# Varying a minibinder against a SEC-C motif protein

The target was a SEC-C motif-containing protein from Bacillaceae. Its binding site, built largely from loops, combined a patch of aromatic residues and prolines with several acidic side chains.

Target sequence: MAKKKERMCPCGSRMQFSDCCKYPKDGNTPDEIKNNITKIVISTFNDIGETRGETCLYVSTLVKDLLNESGIKSYVVAGSSKWKGVPIFYDWKPPIQFHAWVVTEYGEIVDLACDALNERRDMIGRIGINTPPRCWKKELDDREYIEKDLGARSLQFDKSYTGIRDRAFKILKK

The binder was a helical miniprotein of 74 residues that laid its first helix across this site.

Starting binder sequence: SLREAIVLASSLMLRIREILRRIGVDRDEGVRLVQNGDQGEFERFVEELRGKASPEDFEELVRLMREYRRLYDQ

Modelled complex:
Amino acid sequence: MAKKKERMCPCGSRMQFSDCCKYPKDGNTPDEIKNNITKIVISTFNDIGETRGETCLYVSTLVKDLLNESGIKSYVVAGSSKWKGVPIFYDWKPPIQFHAWVVTEYGEIVDLACDALNERRDMIGRIGINTPPRCWKKELDDREYIEKDLGARSLQFDKSYTGIRDRAFKILKK
Amino acid sequence: SLREAIVLASSLMLRIREILRRIGVDRDEGVRLVQNGDQGEFERFVEELRGKASPEDFEELVRLMREYRRLYDQ
Repeated sequence: MAKKKERMCPCGSRMQFSDCCKYPKDGNTPDEIKNNITKIVISTFNDIGETRGETCLYVSTLVKDLLNESGIKSYVVAGSSKWKGVPIFYDWKPPIQFHAWVVTEYGEIVDLACDALNERRDMIGRIGINTPPRCWKKELDDREYIEKDLGARSLQFDKSYTGIRDRAFKILKK
Repeated sequence: SLREAIVLASSLMLRIREILRRIGVDRDEGVRLVQNGDQGEFERFVEELRGKASPEDFEELVRLMREYRRLYDQ
């Protein structure tokens, strides 16, 4: 075979993707870790007064960094998404419109932004629109996530992200 | 690259939203005008901002909004 340029795992382990997160491991993120990370993310964005519905890349990057601190590998994915019975969706229209989420080493899809979808710019004035519940699970019978770009570039030099991360990590270390 | 553009667009919008919040402008309407306003609507919004923000905040906000619109209008 022609050696396709094999990418390092976007989780940051520096292993090949195929040897790391591409093929899910048995198991799940422990519930305590799921609950703690979810609480930290929601609290952090509430504290800074920023909607998770328009910041999915920052939400997902924070989830990845919190999982890493908890010893669980994961990576950020960008693409499109839609939900059964919900008129709200994210198109793949980069660089402006896309959805981002996290895939854990267990193959769980983590989306802690989707319950704030009614705060998107094309939803302004649509008060009372139901949003899909947050997601941290492997089996998806109520939604579709279409991967277009695996692994997000690090936000480590983004000053806004650094502030978000620092706030979240203070909460984590309490 | 596409990943770099996605990061840039996300960063610009987050900074725009932060400044709009700090100066007390309706963030959702401001974002709508940046993303979806025609050039006339946008320039009227820019002039409105001049009276509502410090010169420093005004210059930064306008720079960010124009950079973002260049990405949107590709």

All structures and binding effects described here were predicted, not measured.

## 1. Arg3Ser

Near the start of helix 1, the binder's Arg3 formed a salt bridge with target Asp149 and hydrogen bonds to the backbone of Leu150 and Gly151, while lying against the positively charged Arg153.

Checked in silico, Arg3Ser looked like a large upgrade and became the running best. Serine hydrogen-bonded to Asp149 and nestled against Gly151, probably keeping a useful anchor while relieving charge repulsion.

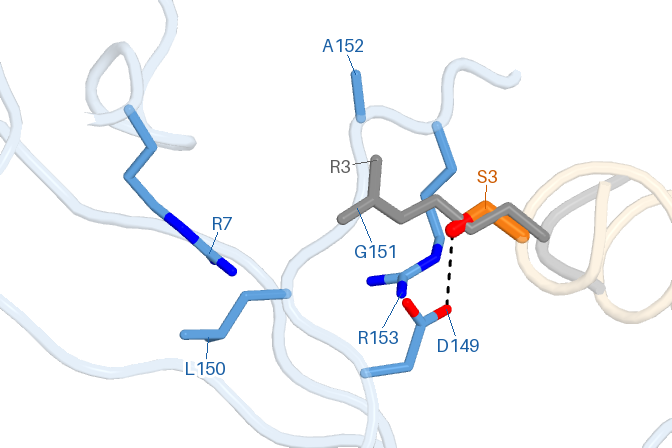
Arg3Ser near target Asp149, Gly151 and Arg153, with the old side chain gray, the new one orange and target residues blue. Here and below, any dashes link polar atoms that lie close in one sampled model; only those that persist from model to model count as bonds in the text.

## 2. Ser11Ile

Ser11, midway along helix 1, hydrogen-bonded to target Asp158. Judged against the running best, this mutant's predicted hold was neither firmer nor looser, so serine stayed. Isoleucine touched target Leu155 and Asp158, perhaps repaying the lost hydrogen bond with nonpolar contact.

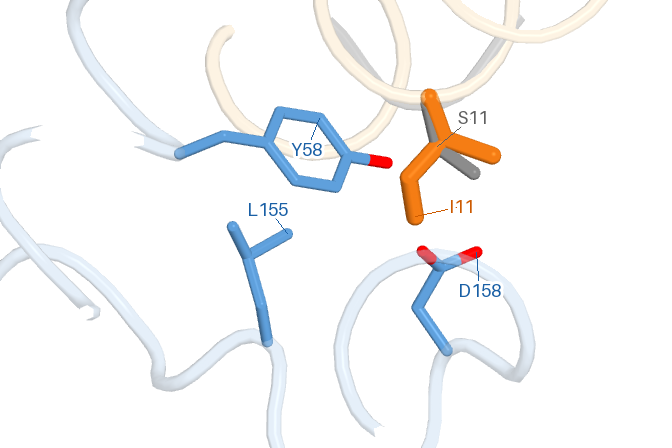
Ser11Ile beside target Tyr58, Leu155 and Asp158.

## 3. Ser3Arg and Ile6Phe

Ser3 bonded to target Asp149, and Ile6, one turn along, rested on target Trp92, Pro94 and Phe98. Together the mutations left the modelled hold far looser and were dropped.

Phenylalanine reached additional target residues, including Leu57 and Ala78, but arginine again sat near target Arg153. That repulsion could explain the loss, leaving phenylalanine's own effect unclear.

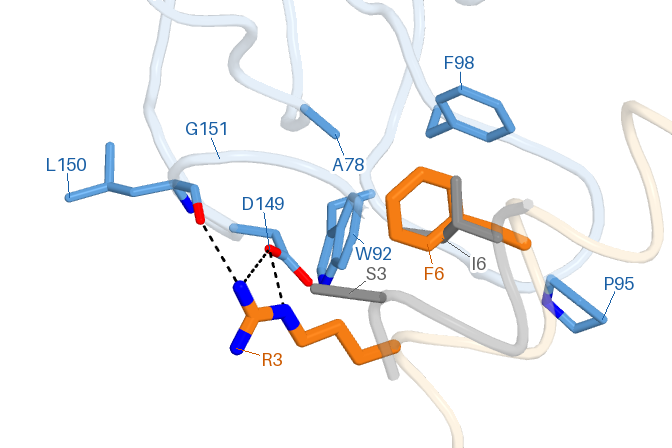
Ile6Phe and Ser3Arg among target Trp92, Phe98 and Asp149.

## 4. Glu18His and Asp28Gln

Glu18 in helix 1 hydrogen-bonded to target Ser160, while Asp28 in helix 2 had no lasting partner. With both mutations, the binder was expected to bind less tightly, and neither was kept.

Glutamine found the backbone of target Glu119, but histidine made no stable contact. The new hydrogen bond may have been worth less than the old.

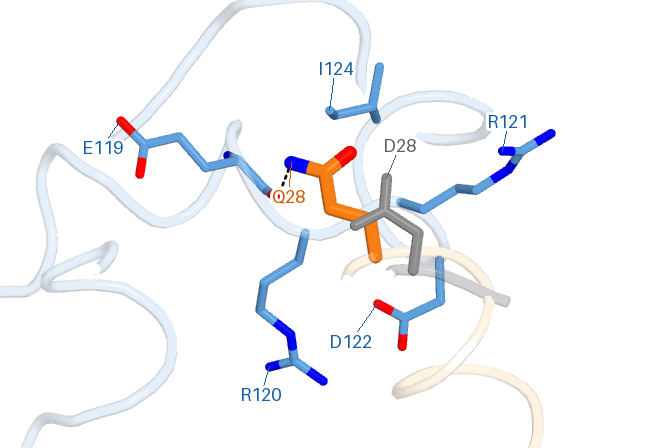
Asp28Gln near target Glu119, Arg120 and Arg121.

## 5. Ser3Ile

This mutation replaced the serine that met target Asp149 and Gly151. The predicted call was sharply reduced binding, so serine remained. Isoleucine still touched Asp149 but could not hydrogen-bond through its side chain, suggesting that greasy bulk suited this polar spot poorly.

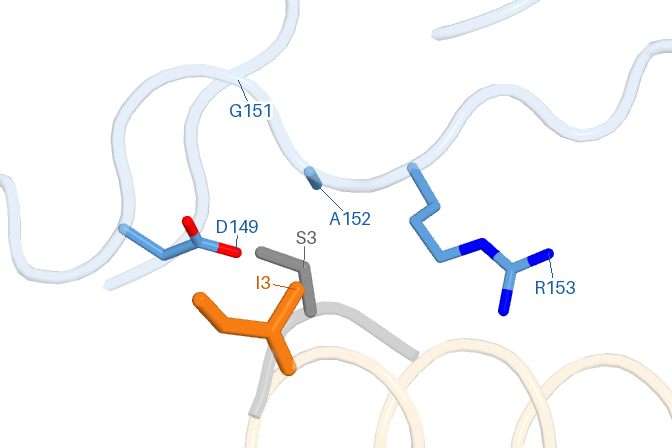
Ser3Ile beside target Asp149, Gly151 and Arg153.

## 6. Ser3Arg and Val7Leu

Ser3 engaged target Asp149, and its helix neighbour Val7 leaned on target Arg153. Given these mutations, computed binding dropped steeply, and the pair was set aside.

Leucine added contact with target Leu155. Arginine regained its salt bridge to Asp149 but pressed against Arg153, again a likely liability.

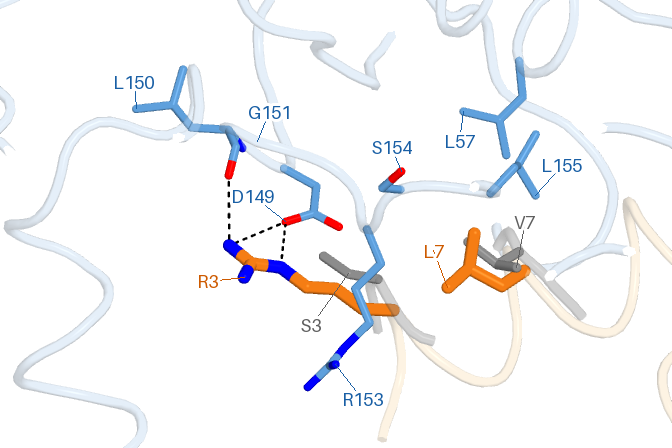
Ser3Arg and Val7Leu with target Asp149, Arg153 and Leu155.

## 7. Arg27Glu and Leu71Val

Arg27 in helix 2 bonded to the backbone of target Gly49 and paired with Glu50. Leu71 in helix 4 touched target Pro95 and Ile96. In silico, the mutant looked like a large downgrade and was discarded.

Glutamate put a negative charge beside Glu50, and the shorter valine no longer reached Ile96. Charge reversal seemed the likelier cause, though it was not tested alone.

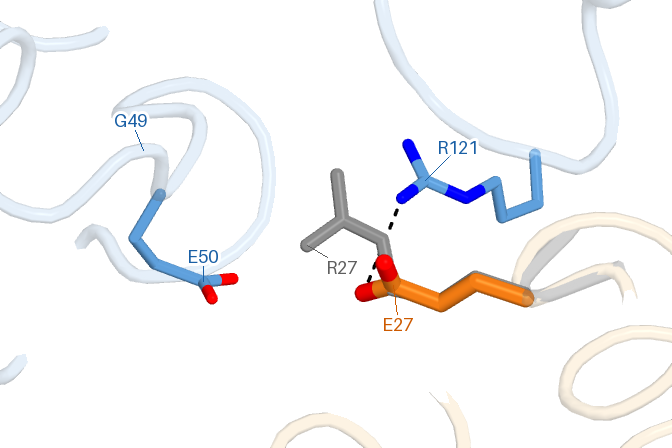
Arg27Glu near target Gly49, Glu50 and Arg121.

## 8. Glu4Gln and Leu14Phe

In helix 1, Glu4 made no persistent contact, while Leu14 sat among target Glu50, Tyr58 and Ser160. Against the running best, the predicted hold was firmer, and both mutations were carried forward.

Gln4 stayed unengaged. Phenylalanine kept leucine's partners and added target Thr55 and Ile164, so its ring plausibly filled the space more completely.

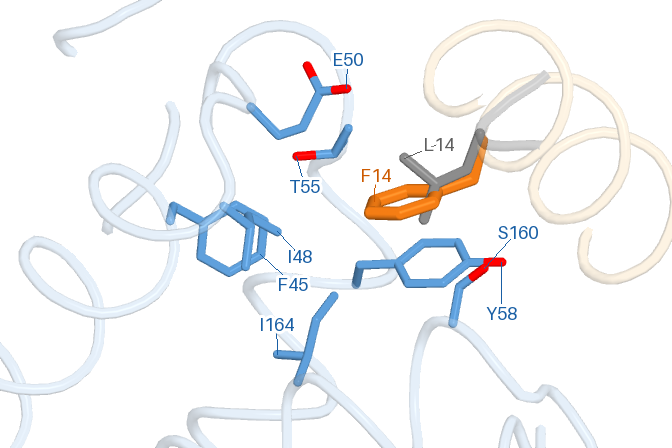
Leu14Phe among target Glu50, Thr55, Tyr58 and Ile164.

## 9. Glu18Arg and Tyr72Phe

Glu18 bonded to target Ser160, and Tyr72 in helix 4 lay against target Ile96. The mutations left the computed hold looser and were not retained.

Arginine reached target Glu50 and the Ile48 backbone, but the binder's Arg17 lost its packing against Glu50, and Phe72 only grazed Ile96. Those losses may have outweighed the new salt bridge.

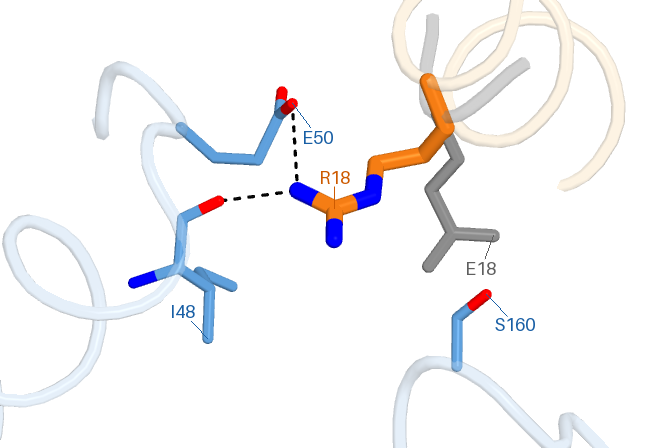
Glu18Arg with target Ile48, Glu50 and Ser160.

## 10. Arg21Val and Arg27Met

Arg21, late in helix 1, and Arg27 both contacted target Gly49 and formed salt bridges with Glu50. This mutant was expected to bind less tightly, so the arginines stayed. Neither nonpolar replacement engaged the target consistently, suggesting that this acidic loop favored long, positively charged partners.

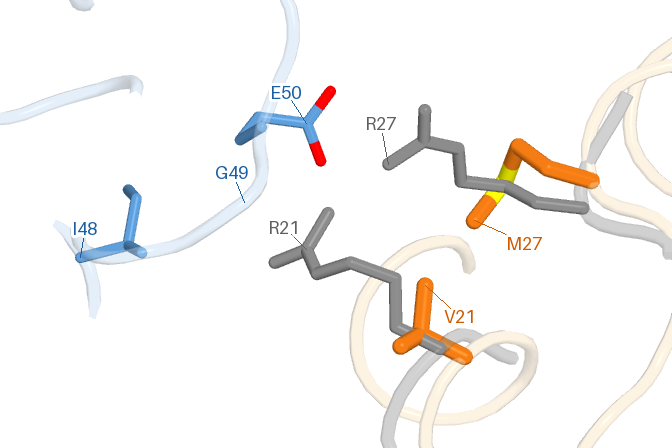
Arg21Val and Arg27Met near target Ile48, Gly49 and Glu50.

## 11. Ser3Glu and Phe14Leu

Ser3 bonded to target Asp149, while Phe14 occupied the pocket by target Tyr58. The prediction was greatly reduced binding, and the running best stood.

Glutamate merely brushed the target, perhaps repelled by Asp149, and leucine lost target Thr55 and Ile164. Both could have contributed.

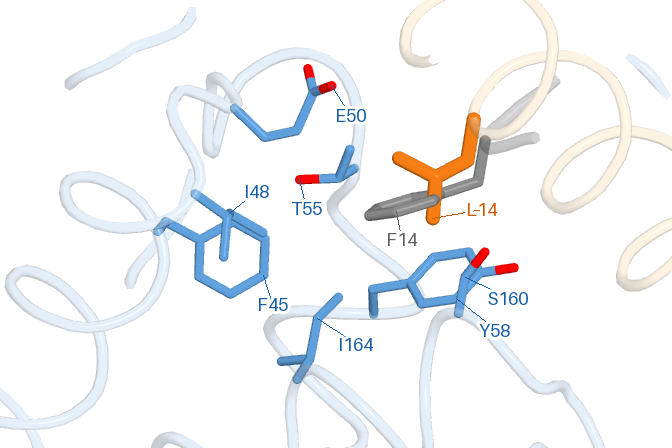
Phe14Leu among target Thr55, Tyr58 and Ile164.

## 12. Phe14Tyr and Arg32Trp

Phe14 touched target Glu50, Thr55, Tyr58, Ser160 and Ile164, whereas Arg32 in helix 2 had no regular partner. Modelled binding stayed level, and neither mutation was adopted.

Tyrosine preserved the ring's contacts, and tryptophan gained none. The pocket apparently accepted either aromatic residue at position 14.

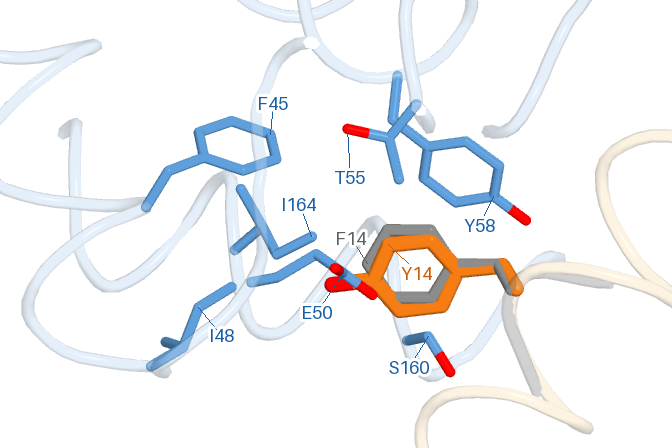
Phe14Tyr among target Glu50, Tyr58 and Ser160.

## 13. Phe14Leu

Here Phe14, whose ring reached target Thr55 and Ile164, changed alone. Checked computationally, the mutation looked like a downgrade, so phenylalanine stayed.

Leucine lost both contacts, supporting the ring as the source of mutant 8's gain. The steeper fall in mutant 11 implied that Glu3 had carried its own cost.

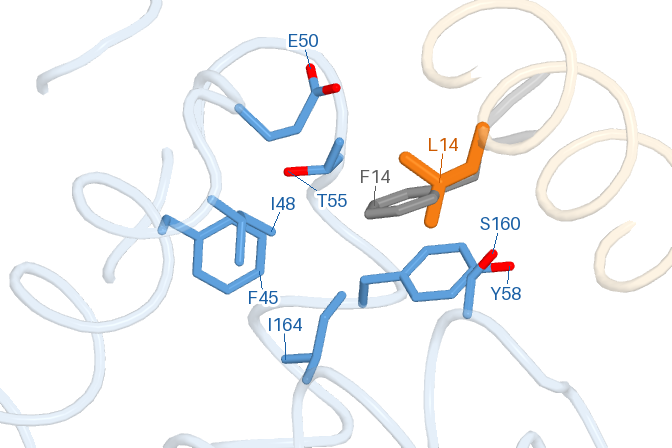
Phe14Leu beside target Thr55, Ser160 and Ile164.

## 14. Met13Lys and Tyr72Arg

Met13 in helix 1 had no settled contact, and Tyr72 rested on target Ile96. The mutations left the predicted hold tighter, making this mutant the running best.

Lysine lay along target Glu54, forming a salt bridge and a backbone hydrogen bond. Arg72 scarcely met Ile96, which the binder's Gln35 now touched. The new charge pair offered a plausible explanation, but neither mutation was isolated.

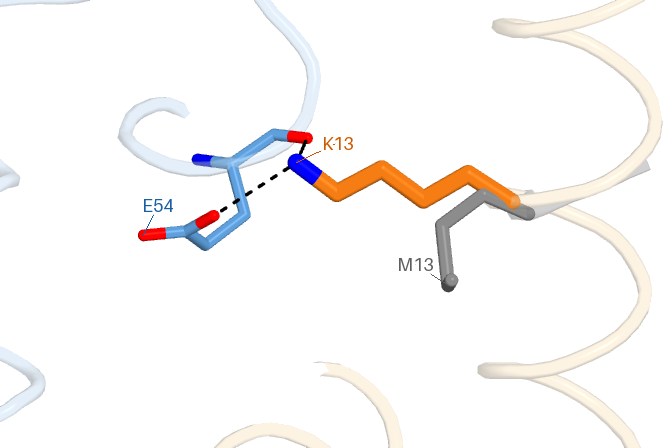
Met13Lys beside target Glu54.

## 15. Phe14Leu and Glu18Arg

Phe14 filled its pocket, and Glu18 bonded to target Ser160. With both mutations, the binder was expected to bind about as tightly, and the running best was unchanged.

Leucine retained only target Glu50 and Tyr58. Arg18 kept the Ser160 bond, and binder Arg21 gained one to the target's Ile48 backbone. These may have offset the smaller side chain, although the contacts did not settle why.

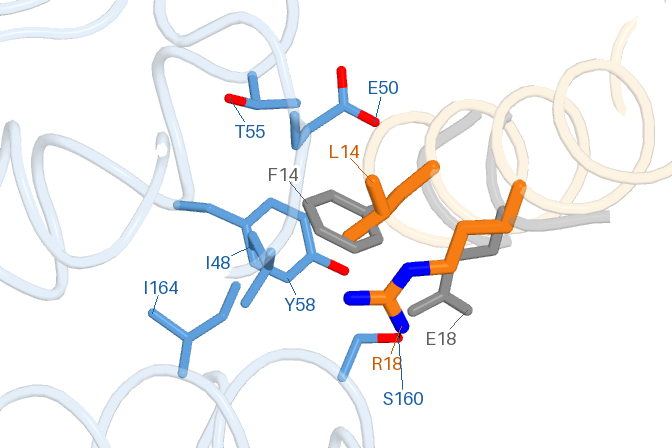
Phe14Leu and Glu18Arg near target Ile48, Glu50, Tyr58 and Ser160.

## 16. Asp26Ser and Tyr68Phe

Asp26, in a binder loop, lacked a stable target contact, while Tyr68 in helix 4 leaned on target Ile96. The predicted call was essentially no change, and neither mutation was kept. Serine remained unengaged and phenylalanine still met Ile96, suggesting that tyrosine's hydroxyl was dispensable.

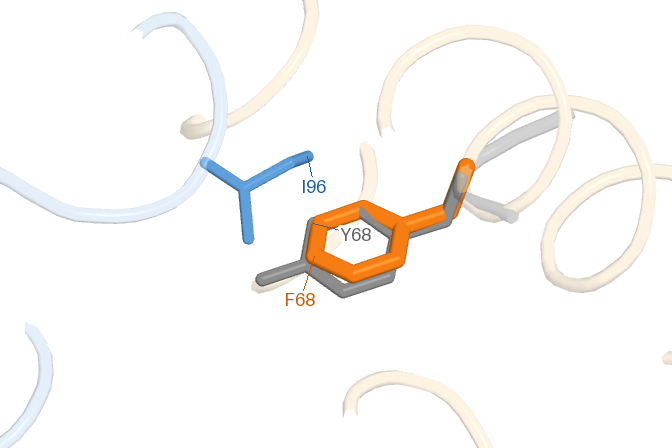
Tyr68Phe beside target Ile96.

## 17. Leu2Pro and Ser10Arg

In helix 1, Leu2 covered target Trp92 and Pro94, and Ser10 touched target Leu57. Computed binding held level, so the running best remained.

Proline only skimmed the target, while arginine added hydrogen bonds to the backbone of target Ile96 and Phe98. A loss and a gain may have cancelled.

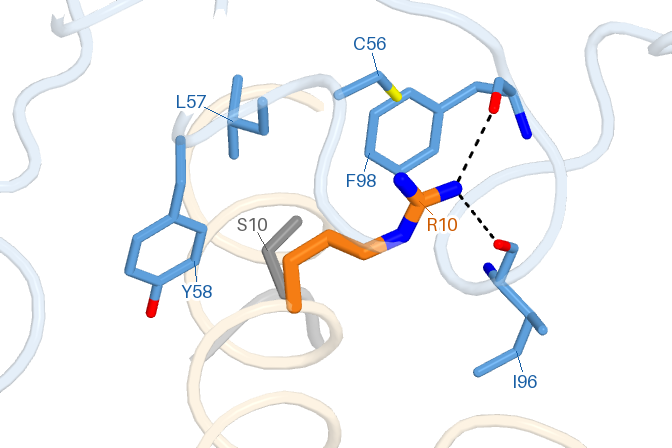
Ser10Arg near target Leu57, Ile96 and Phe98.

## 18. Leu2Phe and Lys13Asn

Leu2 lay on target Trp92 and Pro94, and Lys13 paired with target Glu54. In silico, this mutant looked like a downgrade and was rejected.

Phenylalanine kept leucine's partners. Asparagine preserved the backbone hydrogen bond but lost the salt bridge and packing, consistent with a role for lysine's charge and reach, though Phe2 might also have cost something.

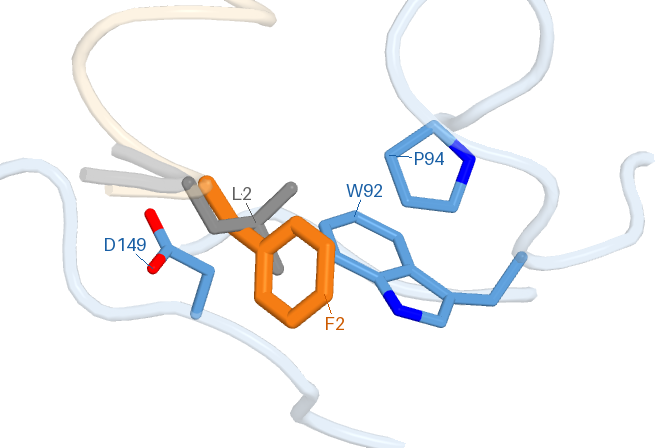
Leu2Phe near target Trp92, Pro94 and Asp149.

## What the predictions favored

The overall best was mutant 14, carrying Arg3Ser, Glu4Gln, Met13Lys, Leu14Phe and Tyr72Arg. It was predicted to bind far better than the starting design.

Final binder sequence: SLSQAIVLASSLKFRIREILRRIGVDRDEGVRLVQNGDQGEFERFVEELRGKASPEDFEELVRLMREYRRLRDQ

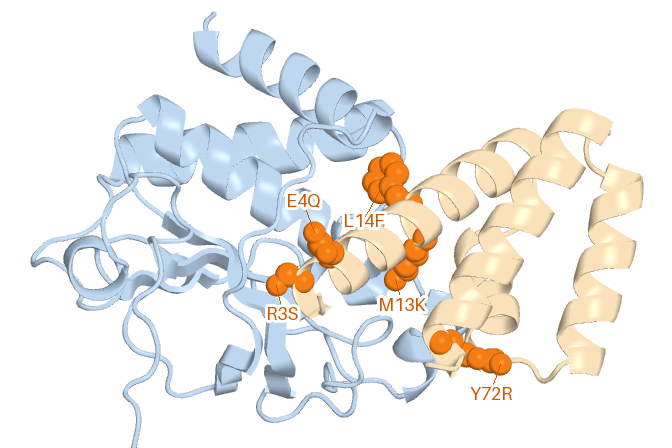
The whole final complex, with the target pale blue, the binder pale orange and side chains that differ from the start as orange spheres.

Helix 1 carried most of the interface. The predictions favored a small hydrogen-bonding residue at binder position 3, beside target Asp149 and Arg153, and an aromatic ring at position 14, although leucine was tolerated there in a mutant that also carried Arg18. They also favored designs with positive side chains facing the target's acidic patch: Lys13 toward Glu54, and arginines, notably Arg27, toward Glu50.

Around these, the binder's nonpolar Leu2, Ala5, Ile6 and Ala9 covered the target's Trp92 to Phe98 loop, with a ring at binder position 68 against Ile96. Binder Ser11 and Glu18 supplied hydrogen bonds to target Asp158 and Ser160.

The predictions argued against bulky or charged residues at position 3, a negative charge at position 27, and removing the arginines at positions 21 and 27 together.